Side-chain swaps in a minibinder against a nucleoside 2-deoxyribosyltransferase domain

Our target was a nucleoside 2-deoxyribosyltransferase domain-containing protein from Pleosporales.

Target sequence: MSSSEASSRCTIHFPPERPKVTQPSVIAYGTIEPSSTDNWTTRLSASLSDLPVTILNPRCNAWDSTWNEDINFPPFKEQVDWEMDYADVADVIVFYFKPGTPCPVSLLELGMYVGIFKGKVVVCCPQGFNKKGNVDIVCTRFGVTMAEDLEKLNTVVRGRLEKLLGNT

Starting binder, 64 residues: SFFDALEPELRREAAKTMNPLEYNYFISYYRAKVAEIKAAGLANDPAAIDQLKRDLAYLARKIT

Backbone model:
């Protein structure tokens, strides 16, 4: 039994943490759900917990209602920089667009990441999302894998991470 | 209760800046959070209330 086995466990990180990512990794963007203990990202994380992978979740628990959303305000810039920096680091980039929820920032991120990080992006955008038409067309144009529901999304993500683990 | 006073204020402020989709989701989110806080027995916990305010600000930033 060696101490190196402890470093091959499933890990999850949130801003402002800036881990050195040494395992196959996934970052999750999209709809923000109210429960901090039972949401689509906690269920994704649970579905991966037996794998030596790193999960990056941009949810910011320390957000301050007085923050200026301005490039010149360091805490806001750091949150946005964290999101972009770890999209670059991650091997898999996930979006979930839940019907009935507005996602303007996630739509901006989708547009950016499908162009920059080709091959990394997986999208779940069920029927009923208000911008599904745009999402479908963009994803089709860029060859993005789409999953029709969260169970299928989780399966696709797991499969990609397992393939990366097999390559190492 | 604190939540009884807070919700009308949130509705008034949200109505000033949010479209119907944003407004409806923001308010449903608030109500779900309050239900979770109450179920955890934290309705009078200042830290839980402070975290609720932070979560609402974060949500509003991401949905508008």
């Amino acid at each position: 039994m060696s101490s190196s086995e402890a470093s091959s466990r499933c890990t999850i990180h949130f801003p402002p943490e800036r881990p050195k990512v040494t395992q196959p990794s996934v970052i999750a963007y999209g709809t923000i759900e109210p429960s901090s203990t039972d949401n689509w990202t906690t269920r994704l994380s649970a579905s991966l917990s037996d794998l030596p992978v790193t999960i990056l979740n941009p949810r910011c628990n320390a957000w301050d209602s007085t923050w200026n959303e301005d490039i010149n305000f360091p805490p806001f810039k750091e949150q946005v920089d964290w999101e972009m920096d770890y999209a670059d680091v991650a091997d898999v980039i996930v979006f979930y667009f839940k019907p009935g929820t507005p996602c303007p920032v996630s739509l901006l991120e989708l547009g950016m990441y499908v162009g920059i990080f080709k091959g990394k992006v997986v999208v779940c955008c069920p029927q009923g999302f208000n911008k599904k038409g745009n999402v479908d067309i963009v994803c089709t144009r860029f060859g993005v894998t789409m999953a029709e529901d969260l169970e299928k999304l989780n399966t696709v993500v797991r499969g990609r991470l397992e393939k990366l683990l097999g390559n190492t | 209760s604190f939540f009884d006073a807070l919700e009308p204020e949130l509705r008034r402020e949200a109505a000033k800046t949010m479209n119907p989709l944003e407004y409806n989701y923001f308010i449903s989110y608030y109500r779900a959070k309050v239900a979770e806080i109450k179920a955890a027995g934290l309705a009078n916990d200042p830290a839980a209330i402070d975290q609720l305010k932070r979560d609402l600000a974060y949500l509003a930033r991401k949905i508008t």

Every binding outcome here rests on predicted structures, so both were computed rather than measured.

Following E36K+R61K, the binder was predicted to bind much more weakly than the starting design, our first incumbent. On the binder's second helix, Glu36 had hydrogen-bonded to target Ser35, which the lysine only grazed. On the third helix, Lys61 still lay against target Trp63 and Glu69, as the arginine had. Binder Gln51 and Arg54 also each lost a hydrogen bond to the target backbone. Those missing bonds may explain the fall, but we cannot divide the blame between the swaps.

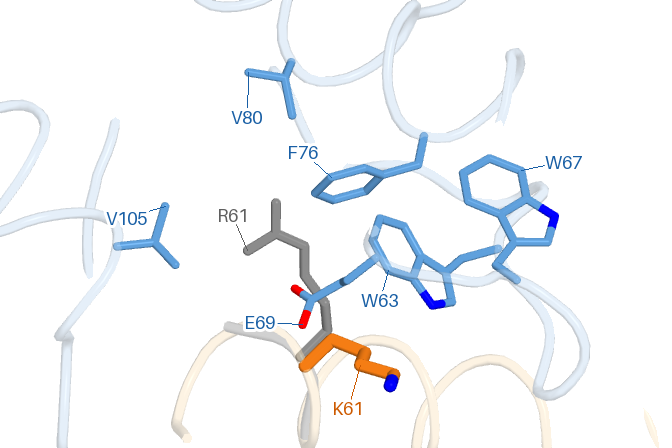
R61K near target Trp63, Glu69, Phe76 and Val105, with the old side chain gray, the new one orange and target residues blue. Dashes in these pictures mark polar contacts in a single prediction; a bond that most other predictions lack is treated as absent in the text.

We tried A32L+E36R, and modelled binding dropped steeply. Binder Ala32 and Glu36 had rested on target Pro34 and Ser35, respectively. The variant could not be placed reliably, so its contacts are unknown. Larger side chains may have crowded this target loop, and Glu36's hydrogen-bond acceptor was again gone.

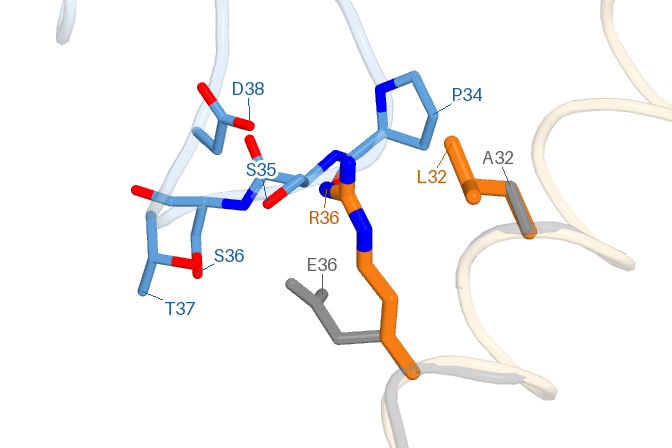
E36R and A32L, laid onto the earlier design's pose, beside target Pro34, Ser35 and Ser36.

The E22R+K33Y variant was discarded, with far worse predicted binding. Both swaps were on the second helix. Arg22 touched target Pro102 just as the glutamate had. Tyr33 stayed against target Pro34 but lost the lysine's hydrogen bond to that residue's backbone. That bond may have mattered, although the charge reversal at binder position 22 could also have contributed.

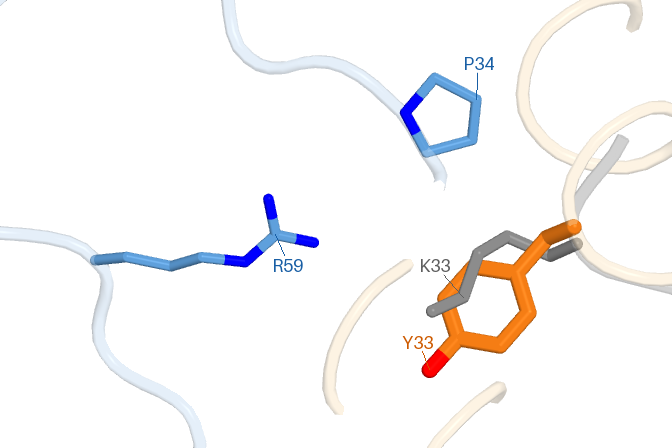
K33Y beside target Pro34 and Arg59.

For I63W, computed affinity showed a large decline from the incumbent. Near the binder's C-terminus, Ile63 had touched target Pro102, and tryptophan reached Pro104 as well. New contacts appeared with target Thr101 and Trp67, but binder Gln51 and Arg54 lost their hydrogen bonds to the backbone of target Asn61, Ala62 and Trp63. The bulky ring may have shifted the third helix, at a cost the added contacts did not repay.

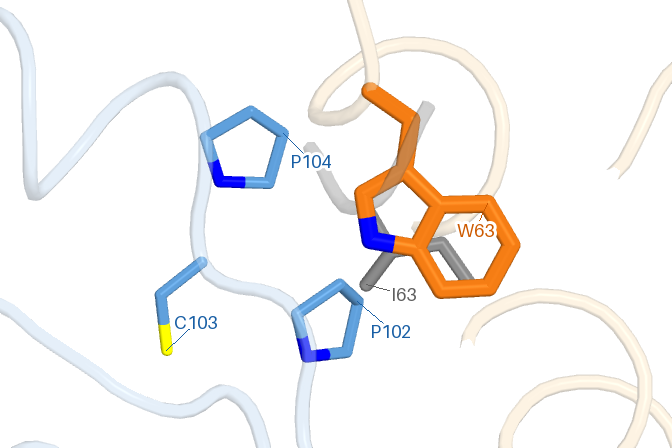
I63W beside target Pro102, Cys103 and Pro104.

With Q51R swapped in, the binder was expected to bind much like the incumbent. Binder Gln51, on the third helix, had hydrogen-bonded to the backbone of target Asn61. Arginine gave that up and brought a positive charge near target Arg59. Binder Arg54 also lost a hydrogen bond, but it and Ala57 gained contact with target Asp64, which perhaps compensated. The incumbent stayed.

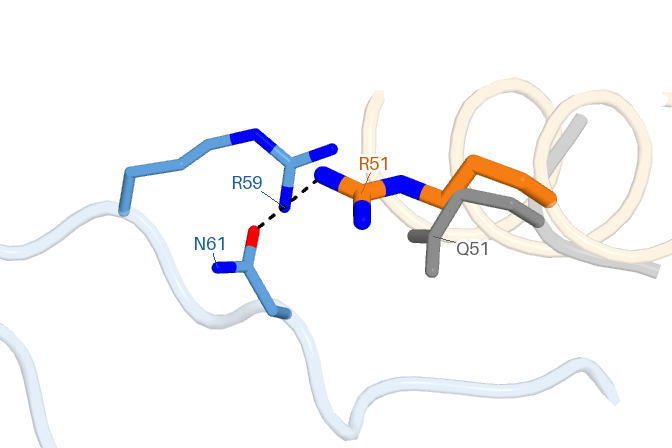
Q51R beside target Arg59 and Asn61.

Following L59M+K62R, predicted binding was about as strong as before. Methionine took over binder Leu59's contact with target Ile32. Binder Arg62 kept the lysine's contacts with target Ile32 and Val105 and its salt bridge to Glu83, while adding a salt bridge to Glu109 and a hydrogen bond to Ser106. The richer contacts do not explain the flat result, and neither swap was kept.

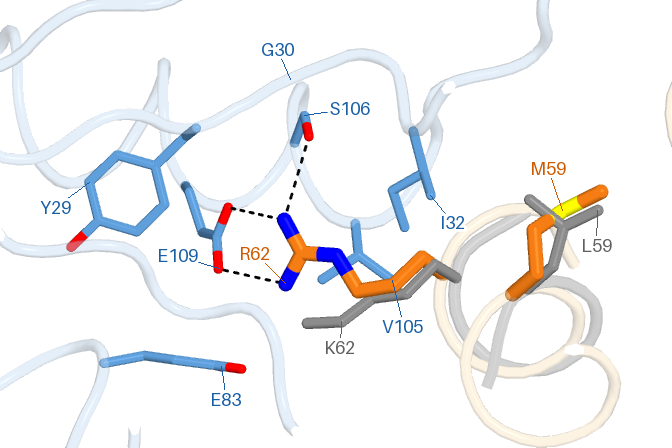
K62R and L59M near target Ile32, Glu83, Val105, Ser106 and Glu109.

We tried Y25W+A32W, and binding fell sharply in the model. Binder Tyr25 had hydrogen-bonded to the backbone of target Ile32 while lying against Thr101 and Pro102, and binder Ala32 had touched target Pro34. No trustworthy arrangement of the complex emerged. Tryptophan lacks tyrosine's hydroxyl and dwarfs alanine, so either swap might have spoiled the fit.

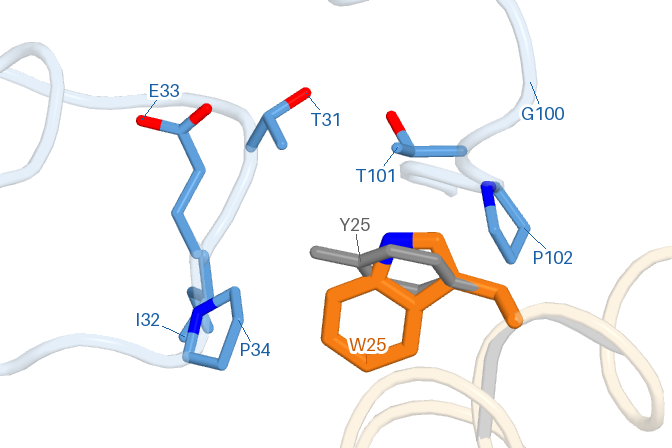
Y25W, laid onto the earlier design's pose, near target Ile32, Thr101 and Pro102.

The E22Q variant brought no clear gain or loss in predicted binding, and was set aside. Glutamine touched target Pro102 just as the binder's glutamate had. The two are similar in shape, and this contact apparently had no need of a negative charge.

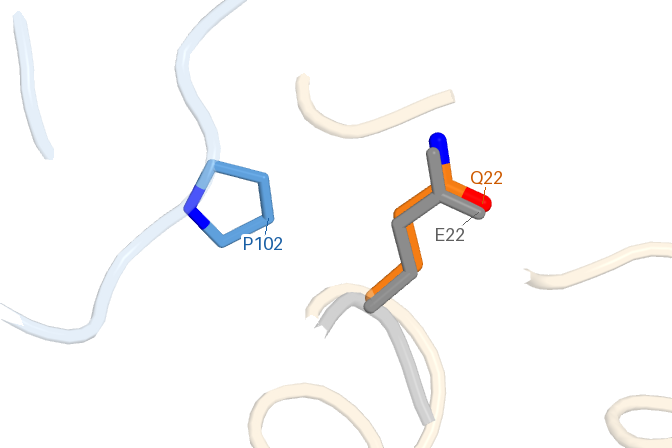
E22Q beside target Pro102.

For L59F+R61V, modelled affinity fell far below the incumbent's. Binder Leu59 had leaned on target Ile32, and binder Arg61 on target Trp63 and Glu69. The prediction left the variant's position uncertain. Phenylalanine may have been too large, or valine too short to reach its partners, but the pair cannot tell us which.

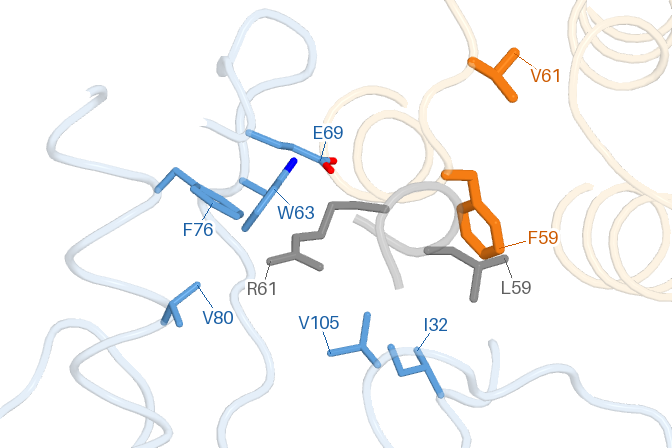
R61V and L59F, laid onto the earlier design's pose, near target Ile32, Trp63 and Glu69.

Swapping in K33Y+I63Y gave a much weaker predicted binder. Binder Tyr33 again touched target Pro34 without the lysine's hydrogen bond. Binder Tyr63 extended the isoleucine's contact from target Pro102 to Pro104, as tryptophan had. Both changes echoed earlier losses, and either could have been responsible.

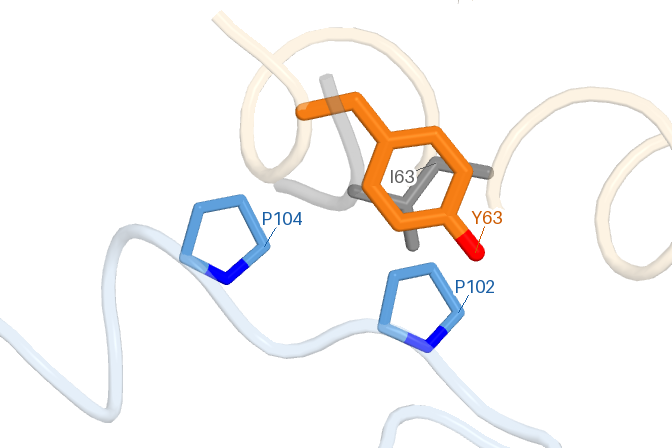
I63Y beside target Pro102 and Pro104.

Following E22Q+Y29F, the binder was predicted to bind more strongly, and this variant became the incumbent with both swaps carried forward. Binder Gln22 still touched target Pro102. On the same helix, Phe29 kept the tyrosine's contacts with target Ile32, Glu33 and Pro34 but lost its hydrogen bond to Arg59. Since E22Q alone had changed little, Y29F probably made the difference. A partly buried hydroxyl may have cost more to strip of water than its bond returned.

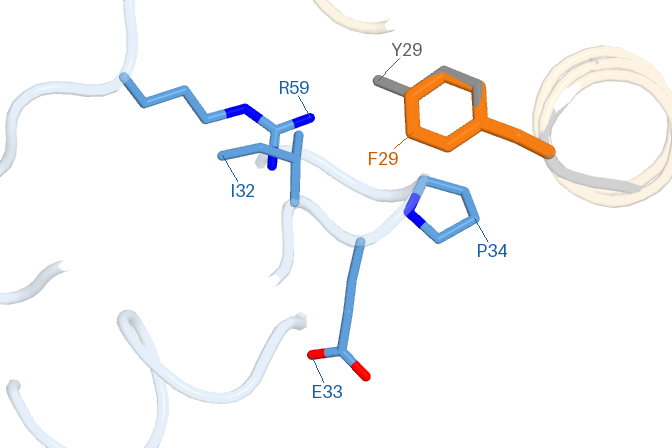
Y29F beside target Ile32, Glu33, Pro34 and Arg59.

We tried F29E+I63P, and computed binding dropped a long way below the new incumbent's. Binder Phe29 had covered target Ile32 through Pro34, and binder Ile63 had met target Pro102. The model found no convincing placement for the variant. Glutamate put a charge where a nonpolar ring had been, and proline can disrupt a helix, so both were plausible causes.

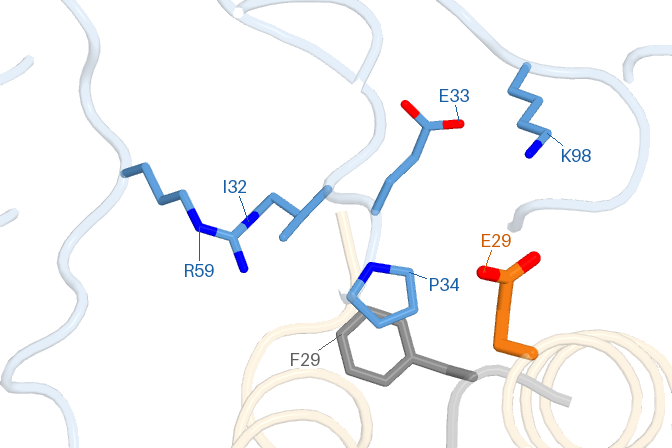
F29E near target Ile32, Glu33, Pro34 and Arg59.

The Y58F variant was neither a gain nor a loss in predicted binding, so the incumbent stood. On the binder's third helix, Tyr58 had nestled against target Ile32, Arg59, Cys60 and Trp63, with a hydrogen bond to the backbone of Pro58. Phenylalanine kept everything but that bond, suggesting that the hydroxyl was dispensable.

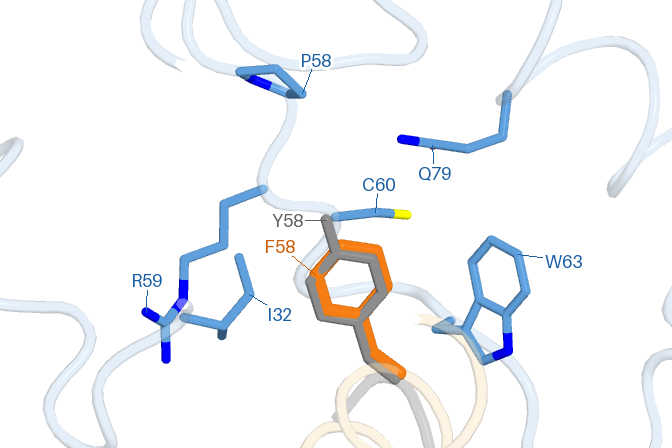
Y58F among target Ile32, Pro58, Arg59, Cys60 and Trp63.

For Y58V, predicted affinity declined steeply from the incumbent. Of the tyrosine's partners, valine reached only target Trp63. Binder Leu59 also lost touch with target Ile32, and binder Gln51 lost its hydrogen bond. Taken with Y58F, this suggested that the ring was what counted, filling a space that valine could not.

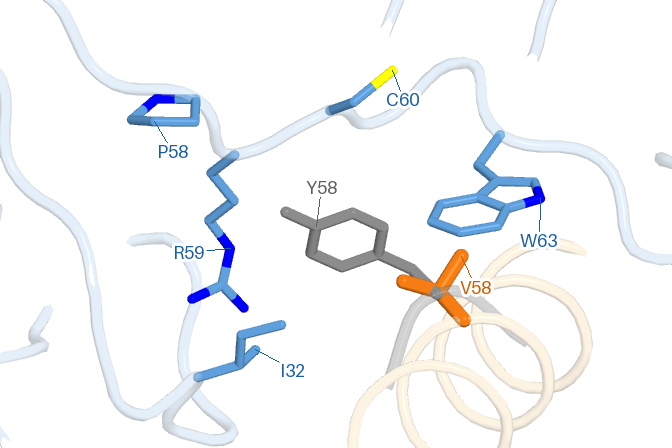
Y58V among target Ile32, Arg59, Cys60 and Trp63.

Swapping in R61Y produced a stronger predicted binder, which became the incumbent. In the outgoing design, binder Arg61 had touched target Trp63 and Glu69 and formed a salt bridge with Glu83. Tyrosine gave up the bridge, kept the other two contacts and added target Phe76 and Val105. Binder Arg54, meanwhile, gained a salt bridge to target Asp64 and lost contact with Ala62. A broad ring probably suited this largely hydrophobic patch better than a flexible, charged chain.

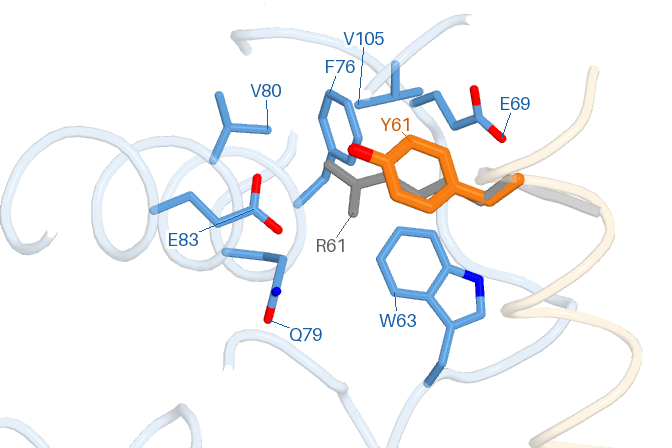
R61Y among target Trp63, Glu69, Phe76, Glu83 and Val105.

Following R54K+Y61R, the binder was expected to bind more weakly, and the incumbent remained. Binder Arg61 recovered its salt bridge to target Glu83 but lost the tyrosine's contacts with Phe76 and Val105. Binder Lys54 still touched target Trp63, without the arginine's backbone hydrogen bonds to Ala62 and Trp63 or its salt bridge to Asp64. Undoing the previous gain could account for the decline, so the lysine's own cost remained unclear.

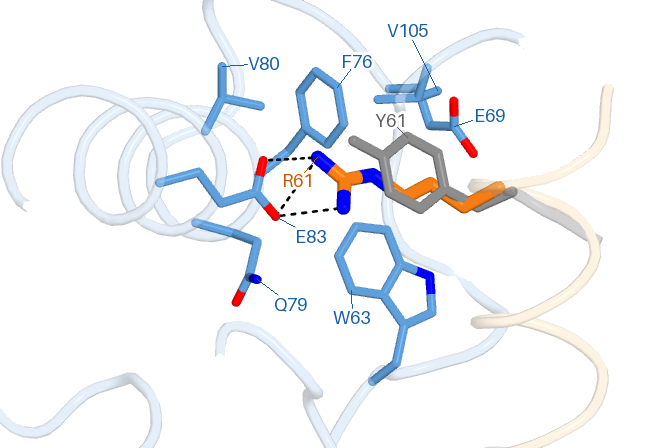
Y61R among target Trp63, Glu69, Phe76, Glu83 and Val105.

We tried K33F, and modelled binding fell heavily. Phenylalanine only brushed target Pro34 and could not supply the lysine's hydrogen bond to its backbone. Removing the positive charge near target Arg59 did not make up for this, nor did a new salt bridge from binder Asp55 to that arginine. With this swap made alone, the likeliest reading was that Lys33's hold on the loop mattered, consistent with both K33Y variants.

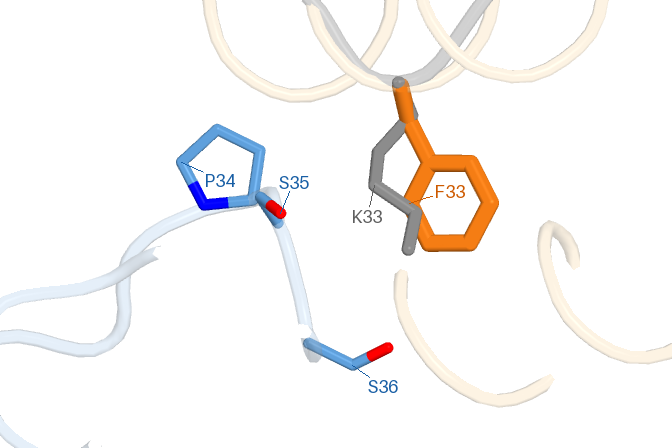
K33F beside target Pro34, Ser35 and Ser36.

The A57F variant showed no real gain or loss in predicted binding and was not kept. Binder Ala57 had touched only target Ser65, whereas phenylalanine also reached Trp63 and Asp64. Binder Arg54 gained contact with target Asp64 but lost its hydrogen bond to the backbone of Trp63, so the changes may have cancelled.

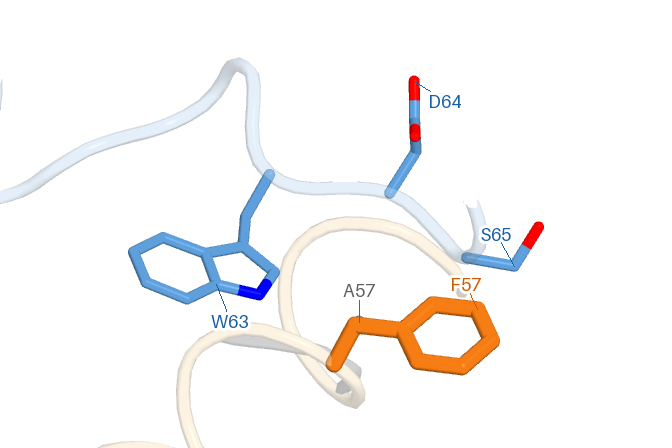
A57F beside target Trp63, Asp64 and Ser65.

The best design overall carried E22Q+Y29F+R61Y. It had a confidently modelled interface and was predicted to bind far better than the starting design.

Final binder: SFFDALEPELRREAAKTMNPLQYNYFISFYRAKVAEIKAAGLANDPAAIDQLKRDLAYLAYKIT

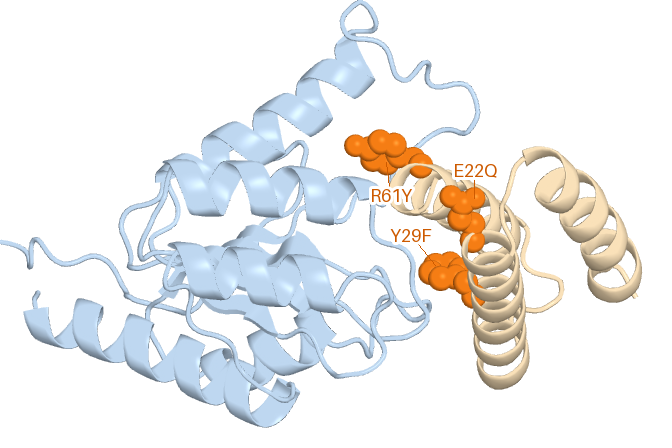
The whole final complex, with the target pale blue, the binder pale orange and the side chains that differ from the start as orange spheres.

So what did this target want? The predictions favored aromatic rings at three binder positions: phenylalanine at 29 against target Ile32 through Pro34, tyrosine or phenylalanine at 58 between target Ile32 and Trp63, and tyrosine at 61 against target Trp63, Phe76 and Val105. They also favored keeping binder Lys33, with its hydrogen bond to the backbone of target Pro34. Binder Tyr25, Ala32, Glu36 and Arg54 looked worth preserving too, though they were changed only in pairs. Binder positions 22, 51, 57 and 62 tolerated certain swaps with no clear benefit.

The predictions disfavored rings at binder position 33, bulky aromatics in place of Ile63 and a small side chain at 58. Extra contacts or salt bridges alone did not promise stronger predicted binding. The models preferred well-placed rings, supported by hydrogen bonds to the backbone of the target's loops.